Scientist: Which surface does this minibinder cover on its target, a DinB superfamily protein from Dyadobacter?

The target sequence is: MNKEVLIALFSRDLQKLRKEIESYHSESALWVRLPGTINPGGNLCQHLIGNLRTFVGLALGGHAYVRDRDAEFGQRTFSQQQLLAELDVLHEIVMGTLEQLDDEKMSGEYPRSVLDMFPEQPVQLVLCHLLTHLSLHLGQINYHRRWINQTQAVQP

The starting binder is: HSSPRAFAAAMEFDYMVDDLYMEAMNLIGSPEEYEEAREIDDYARRELKQLYRKYLASSSSDDSEDAEEEFLENLARLAQEVAELFFDLRRRSR

Predicted starting complex, target first:
Amino acid sequence: MNKEVLIALFSRDLQKLRKEIESYHSESALWVRLPGTINPGGNLCQHLIGNLRTFVGLALGGHAYVRDRDAEFGQRTFSQQQLLAELDVLHEIVMGTLEQLDDEKMSGEYPRSVLDMFPEQPVQLVLCHLLTHLSLHLGQINYHRRWINQTQAVQP
Amino acid sequence: HSSPRAFAAAMEFDYMVDDLYMEAMNLIGSPEEYEEAREIDDYARRELKQLYRKYLASSSSDDSEDAEEEFLENLARLAQEVAELFFDLRRRSR
């Protein structure tokens, strides 16, 4: 796996994520649940931050982080401006971590201390999964933002 | 040891559970319902871990192709069960 390809794709998608969060027309829009099954963009963003801080920053980069998955999913932990700041930190951590990986680490086993459920997975495979996960939720956030910004729907 | 196909299926299961759990955490308003959602999430994670460990143990033998197919079949049944559990909880919540 060419790490320059992973770096380019993560950088692109993290920048797009920041742009999506910035583009919500109001603070409350981040947290509106749309009818049906779509999770609010704010919670999806908090989830991506916690996920990547854990599985890239902590596991591969040694950046200490304590994840609170329930808060990601069910609370308004960060304001819009705080989310943008967290995304800036995340971008720096993810890019810095990926730059430090060499070919041996990329083909080696992902740390079991973080991924104990699925032992013996190559780091590069886990990174591909994390990239697809980021892109999946980025698409969900894009759809949520487009809908809520246009309708200005305000939940009571 | 493990195949990319089995890992990809396991990750798809993880995607499903995260999505349903996050949806539940946004809809539920009582401590009892929160505990139920957490119990379903814990169940899903525990069962996936057991299925994957069993698959890995079996895949190290001459039966590796059968082990992968058994894992995928059992995973599909687990996914259906977990989705139904979250659906039932969501229906009862509101």

Colleague: It covers a polar loop around target Arg33 and Asn39, a helical patch bearing Arg69, Asp70 and Phe73, a helix around His129, and a greasy loop with Met117 and Phe118. All structures and changes in binding here are predictions, not measurements.

Scientist: What happens in the first trial, with the binder replacement R45F?

Colleague: Binder Arg45, in helix 2, sits near the similarly charged target Arg69. Predicted affinity rises, and the replacement is kept. Phenylalanine rests against target Met117, probably trading repulsion for a hydrophobic contact.

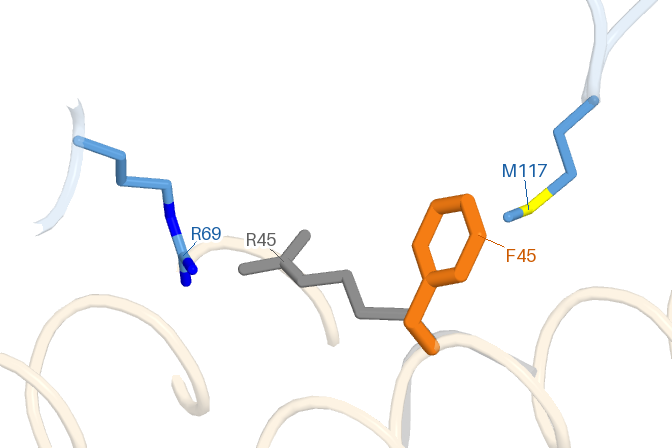
R45F beside target Arg69 and Met117, with the old side chain gray, the new one orange and target residues blue. The close-ups each come from a single predicted structure, whose polar contacts are dashed; some don't hold up in repeat predictions, and the text doesn't count them.

Scientist: And Y34R?

Colleague: Binder Tyr34, in helix 2, hydrogen-bonds to target Asp70. By the score, the variant is inferior to the best design so far. Arginine finds no lasting partner, and binder Met25 loses target Asp70 and Phe73, so the cost may extend to nearby packing.

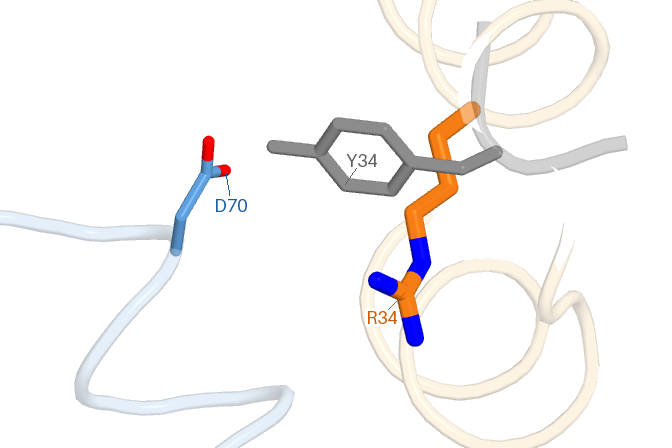
Y34R with target Asp70.

Scientist: What about E23N with K49E?

Colleague: Binder Glu23, in helix 1, forms a salt bridge with target Arg33 and a backbone hydrogen bond to Asn39. Binder Lys49, in helix 2, lies against target Met117. The pair is superior by the score, and both carry forward. Asparagine keeps the backbone bond and meets target Thr37, while glutamate still touches Met117. A shorter, neutral side chain may suit the polar loop, but neither replacement can take the credit alone.

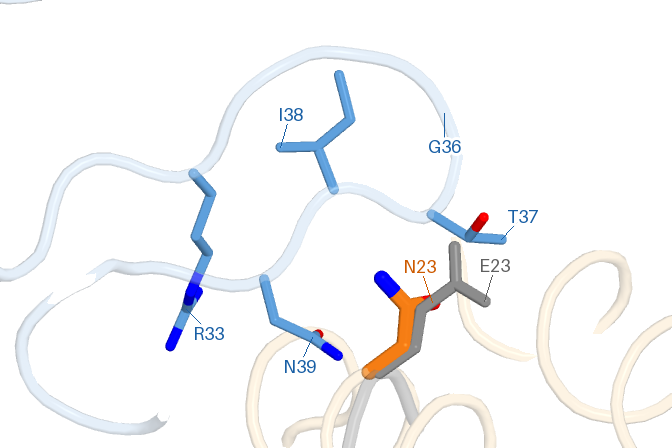
E23N with target Arg33, Gly36, Thr37, Ile38 and Asn39.

Scientist: How does L48A fare?

Colleague: Binder Leu48, in helix 2, leans on target Met117. Predicted affinity falls sharply, so leucine stays. Alanine only grazes target Phe118, and binder Phe7 loses target Leu115 and Phe118. Leucine's bulk probably supports this whole hydrophobic cluster.

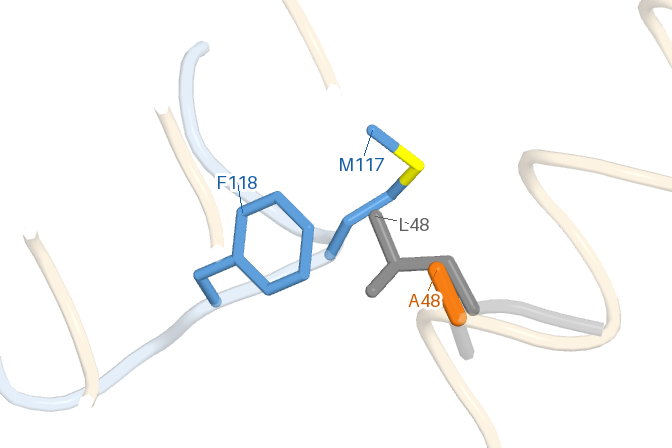
L48A with target Met117 and Phe118.

Scientist: What does D41E do?

Colleague: Binder Asp41, in helix 2, makes a salt bridge with target Arg69. Predicted affinity falls, and aspartate is retained. Glutamate keeps the bridge, but binder Tyr21 loses target Arg69 and binder Phe45 loses target Met117. The added length may preserve the charge pair at its neighbours' expense.

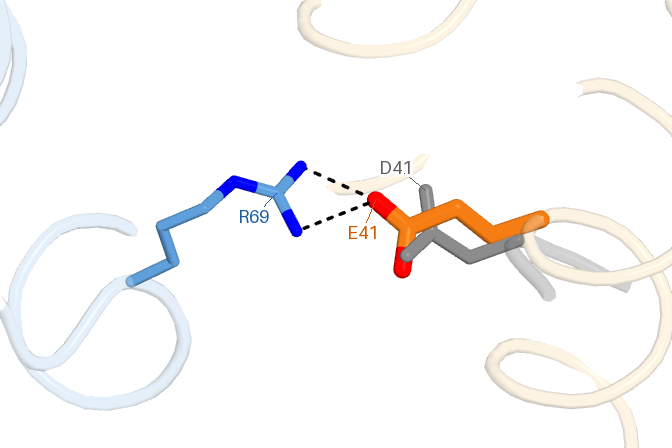
D41E with target Arg69.

Scientist: And L27A?

Colleague: Binder Leu27, in the loop after helix 1, rests on target Arg33. Here predicted affinity rises, giving a new best design so far. Alanine hardly reaches Arg33, while binder Asn23 gains hydrogen bonds to target Arg33 and Asn39. Removing bulk seems to let these polar groups meet.

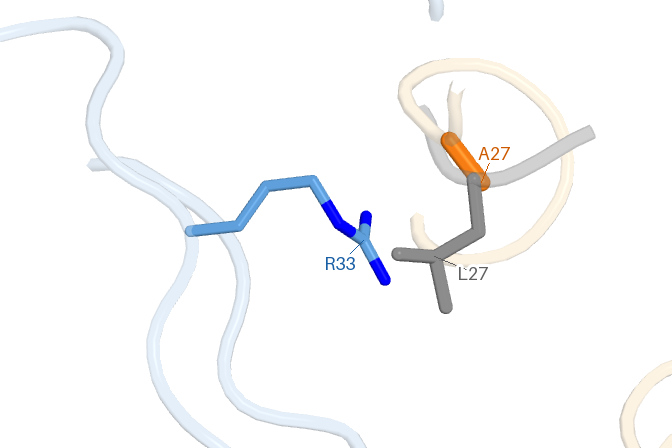
L27A with target Arg33.

Scientist: What comes of P4Q with A79L?

Colleague: Binder Pro4, in helix 1, brushes target Leu125, and binder Ala79, in helix 3, has no stable target contact. The combination is inferior by the score and is dropped. Neither new side chain adds a contact, and binder Asn23 loses its bonds to target Arg33. The effect may be indirect, as contacts at the replaced positions don't explain it.

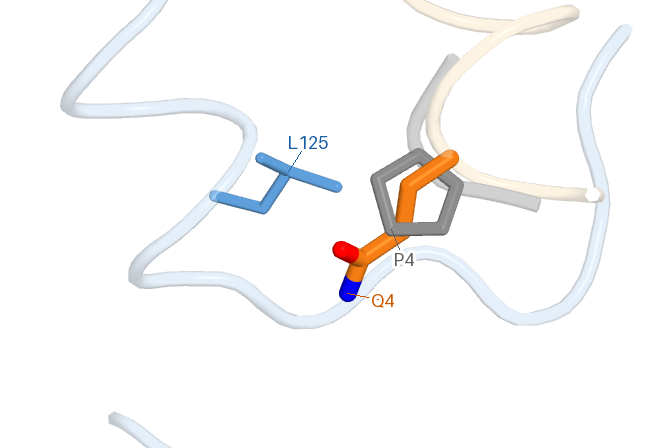
P4Q with target Leu125.

Scientist: And P4Q with E84G?

Colleague: Binder Pro4 again starts at the edge of target Leu125, and binder Glu84, in helix 3, has no regular target partner. Predicted affinity is essentially unchanged, and neither is kept. The contacts stay as they were. This hints that A79L caused the previous loss, though no trial isolates it.

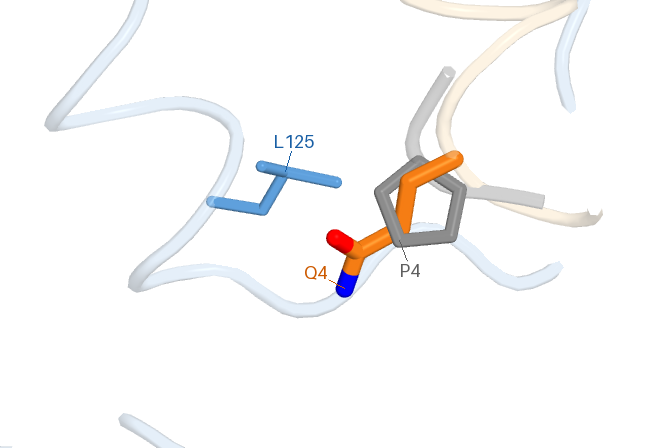
P4Q beside target Leu125.

Scientist: What about A10M with N26Y?

Colleague: Both are in binder helix 1. Ala10 touches target Phe118, while Asn26 hydrogen-bonds to target Arg33 and Asn39 and lies against Pro40. The result is far inferior by the score and is discarded. Methionine still touches Phe118, but binder Phe7 loses it, and tyrosine rests on Arg33 without asparagine's hydrogen bonds. Crowding at one site, lost polar bonds at the other, or both could be responsible.

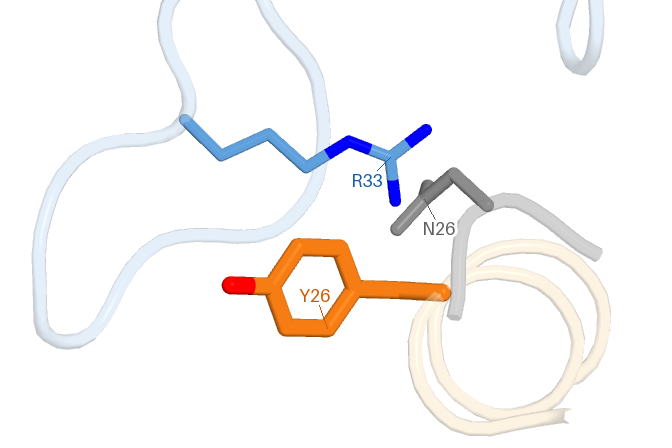
N26Y with target Arg33, the old binder laid onto the new pose.

Scientist: How does R38K compare?

Colleague: Binder Arg38, in helix 2, forms a salt bridge with target Asp70. The two designs are about level by the score, so arginine stays. Lysine makes the same bridge, suggesting that either positive side chain serves.

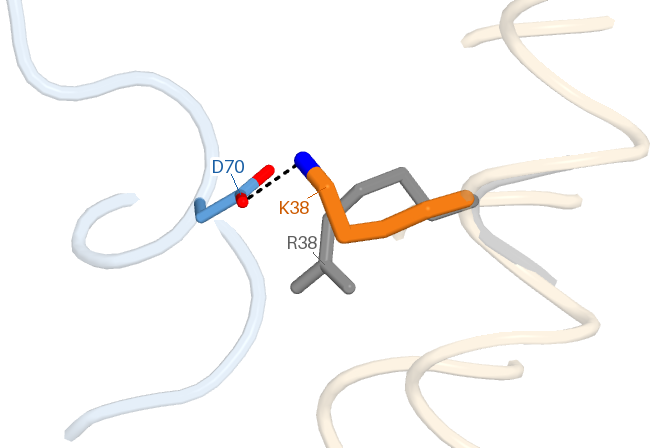
R38K with target Asp70.

Scientist: And Y21R with R90E?

Colleague: Binder Tyr21, in helix 1, lies against target Arg69 and Phe73 and hydrogen-bonds to Asp70. Binder Arg90, in helix 3, bonds to the backbone of target Gly36, close to the positive Arg33. Predicted affinity falls steeply, and neither is adopted. The new arginine pairs with Asp70 and still touches Phe73, but brings its charge near Arg69, while the glutamate only skims Arg33. Repulsion, the missing ring and the lost Gly36 bond may all contribute.

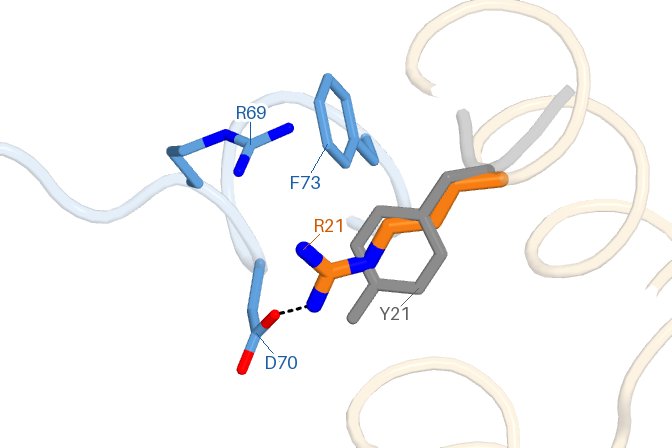
Y21R with target Arg69, Asp70 and Phe73.

Scientist: What happens with L20Q and M22Q?

Colleague: In binder helix 1, Leu20 just reaches target Thr37, while Met22 nestles among target Asn39, Asn43, Leu44, His47 and Phe73. By the score this pair is far inferior, so both are dropped. Binder Gln20 has no lasting target contact, and Gln22 keeps only Phe73. Vacating methionine's pocket is a plausible cause, though L20Q may share the blame.

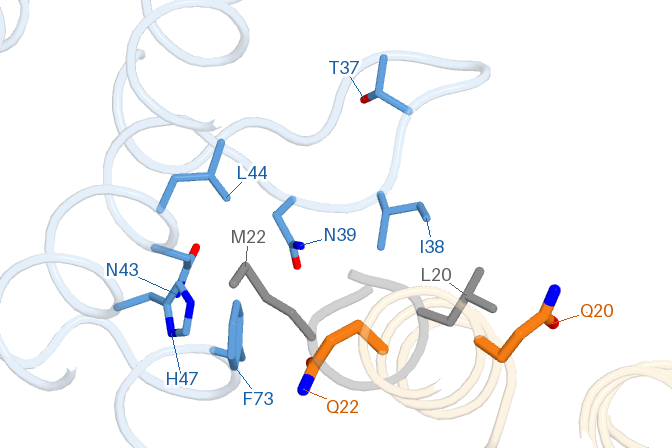
M22Q and L20Q with target Thr37, Asn39, Asn43, Leu44, His47 and Phe73.

Scientist: What does D62G do?

Colleague: Binder Asp62 sits in a loop with no persistent target contact. Predicted affinity holds about steady, and the best design so far stands. Glycine doesn't engage the target either, which probably explains the indifference.

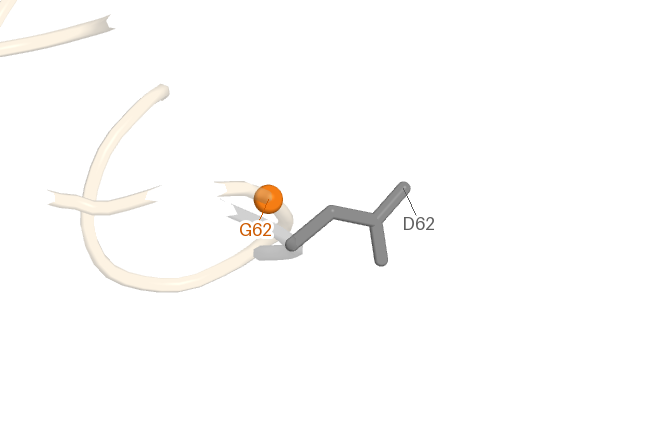
D62G, with no target residue close enough to be drawn.

Scientist: And D19Y?

Colleague: Binder Asp19, in helix 1, hydrogen-bonds through its backbone to target Asn39. The trial is roughly a tie by the score, so aspartate remains. Tyrosine keeps that bond, adds others to the backbone of target Thr37 and Asn39, and lies against both as well as Leu44 and Gln140. The contacts don't explain why this brings no predicted gain.

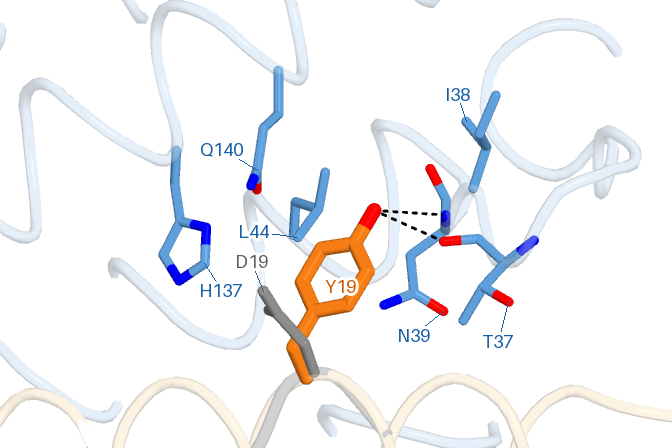
D19Y with target Thr37, Ile38, Asn39, Leu44, His137 and Gln140.

Scientist: How does M22F fare?

Colleague: Binder Met22 occupies the pocket between target Asn39, Asn43, Leu44, His47 and Phe73. There is a large fall in predicted affinity, and methionine stays. Phenylalanine gains target Pro40 but, like glutamine, misses Leu44 and His47. The pocket seems to need a side chain that is both hydrophobic and slender.

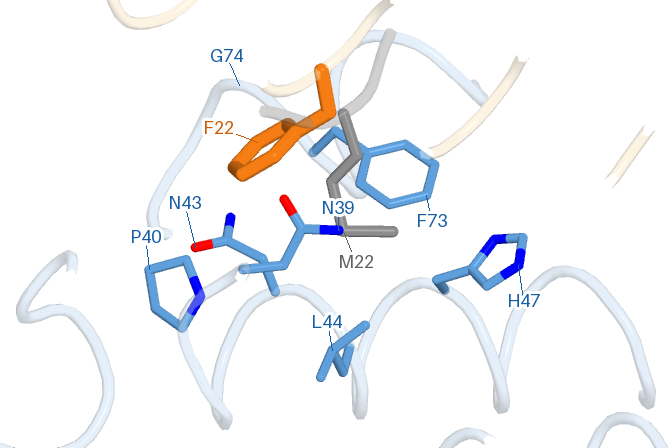
M22F with target Asn39, Pro40, Asn43, Leu44, His47 and Phe73.

Scientist: What about A27V?

Colleague: Binder Ala27 makes only glancing contact with target Arg33. Valine is inferior by the score and is not kept. It also just grazes Arg33, but binder Asn23 loses the hydrogen bonds it gained with alanine. Valine and leucine both seem too large to allow that arrangement.

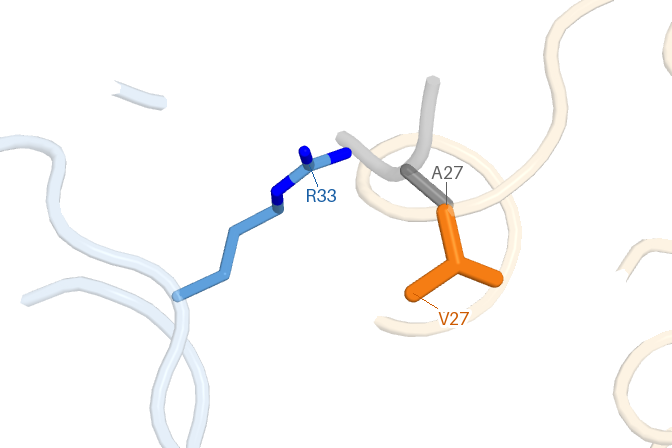
A27V with target Arg33.

Scientist: Which design is best overall?

Colleague: The one carrying R45F, E23N, K49E and L27A. It is far superior to the start by the score, and its interface is predicted with confidence.

Its sequence is: HSSPRAFAAAMEFDYMVDDLYMNAMNAIGSPEEYEEAREIDDYAFRELEQLYRKYLASSSSDDSEDAEEEFLENLARLAQEVAELFFDLRRRSR

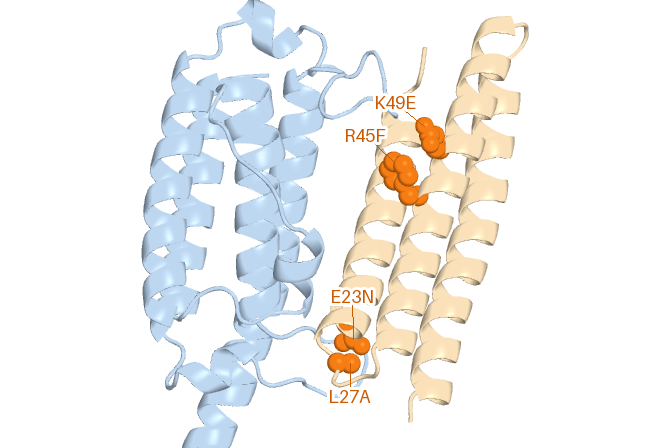
The whole final complex, target pale blue and binder pale orange, with side chains that differ from the start as orange spheres.

Scientist: So what does this target want from a binder?

Colleague: The predictions favor hydrophobic cover over target Met117 and Phe118, supplied by binder Phe7, Phe45, Leu48 and Tyr52, and a flexible methionine at binder position 22 reaching target Leu44 and His47. Around target Arg69 and Asp70 they favor complementary charges: a short acid at binder position 41 and arginine or lysine at 38, with Tyr21 probably worth keeping. At target Arg33 and Asn39 they appear to favor asparagines at binder positions 23 and 26, with a small alanine at 27.

They argue against positive charge near target Arg69 and, on the binder, against shrinking Leu48, enlarging Ala27, or putting a rigid ring, and probably a polar side chain, at position 22.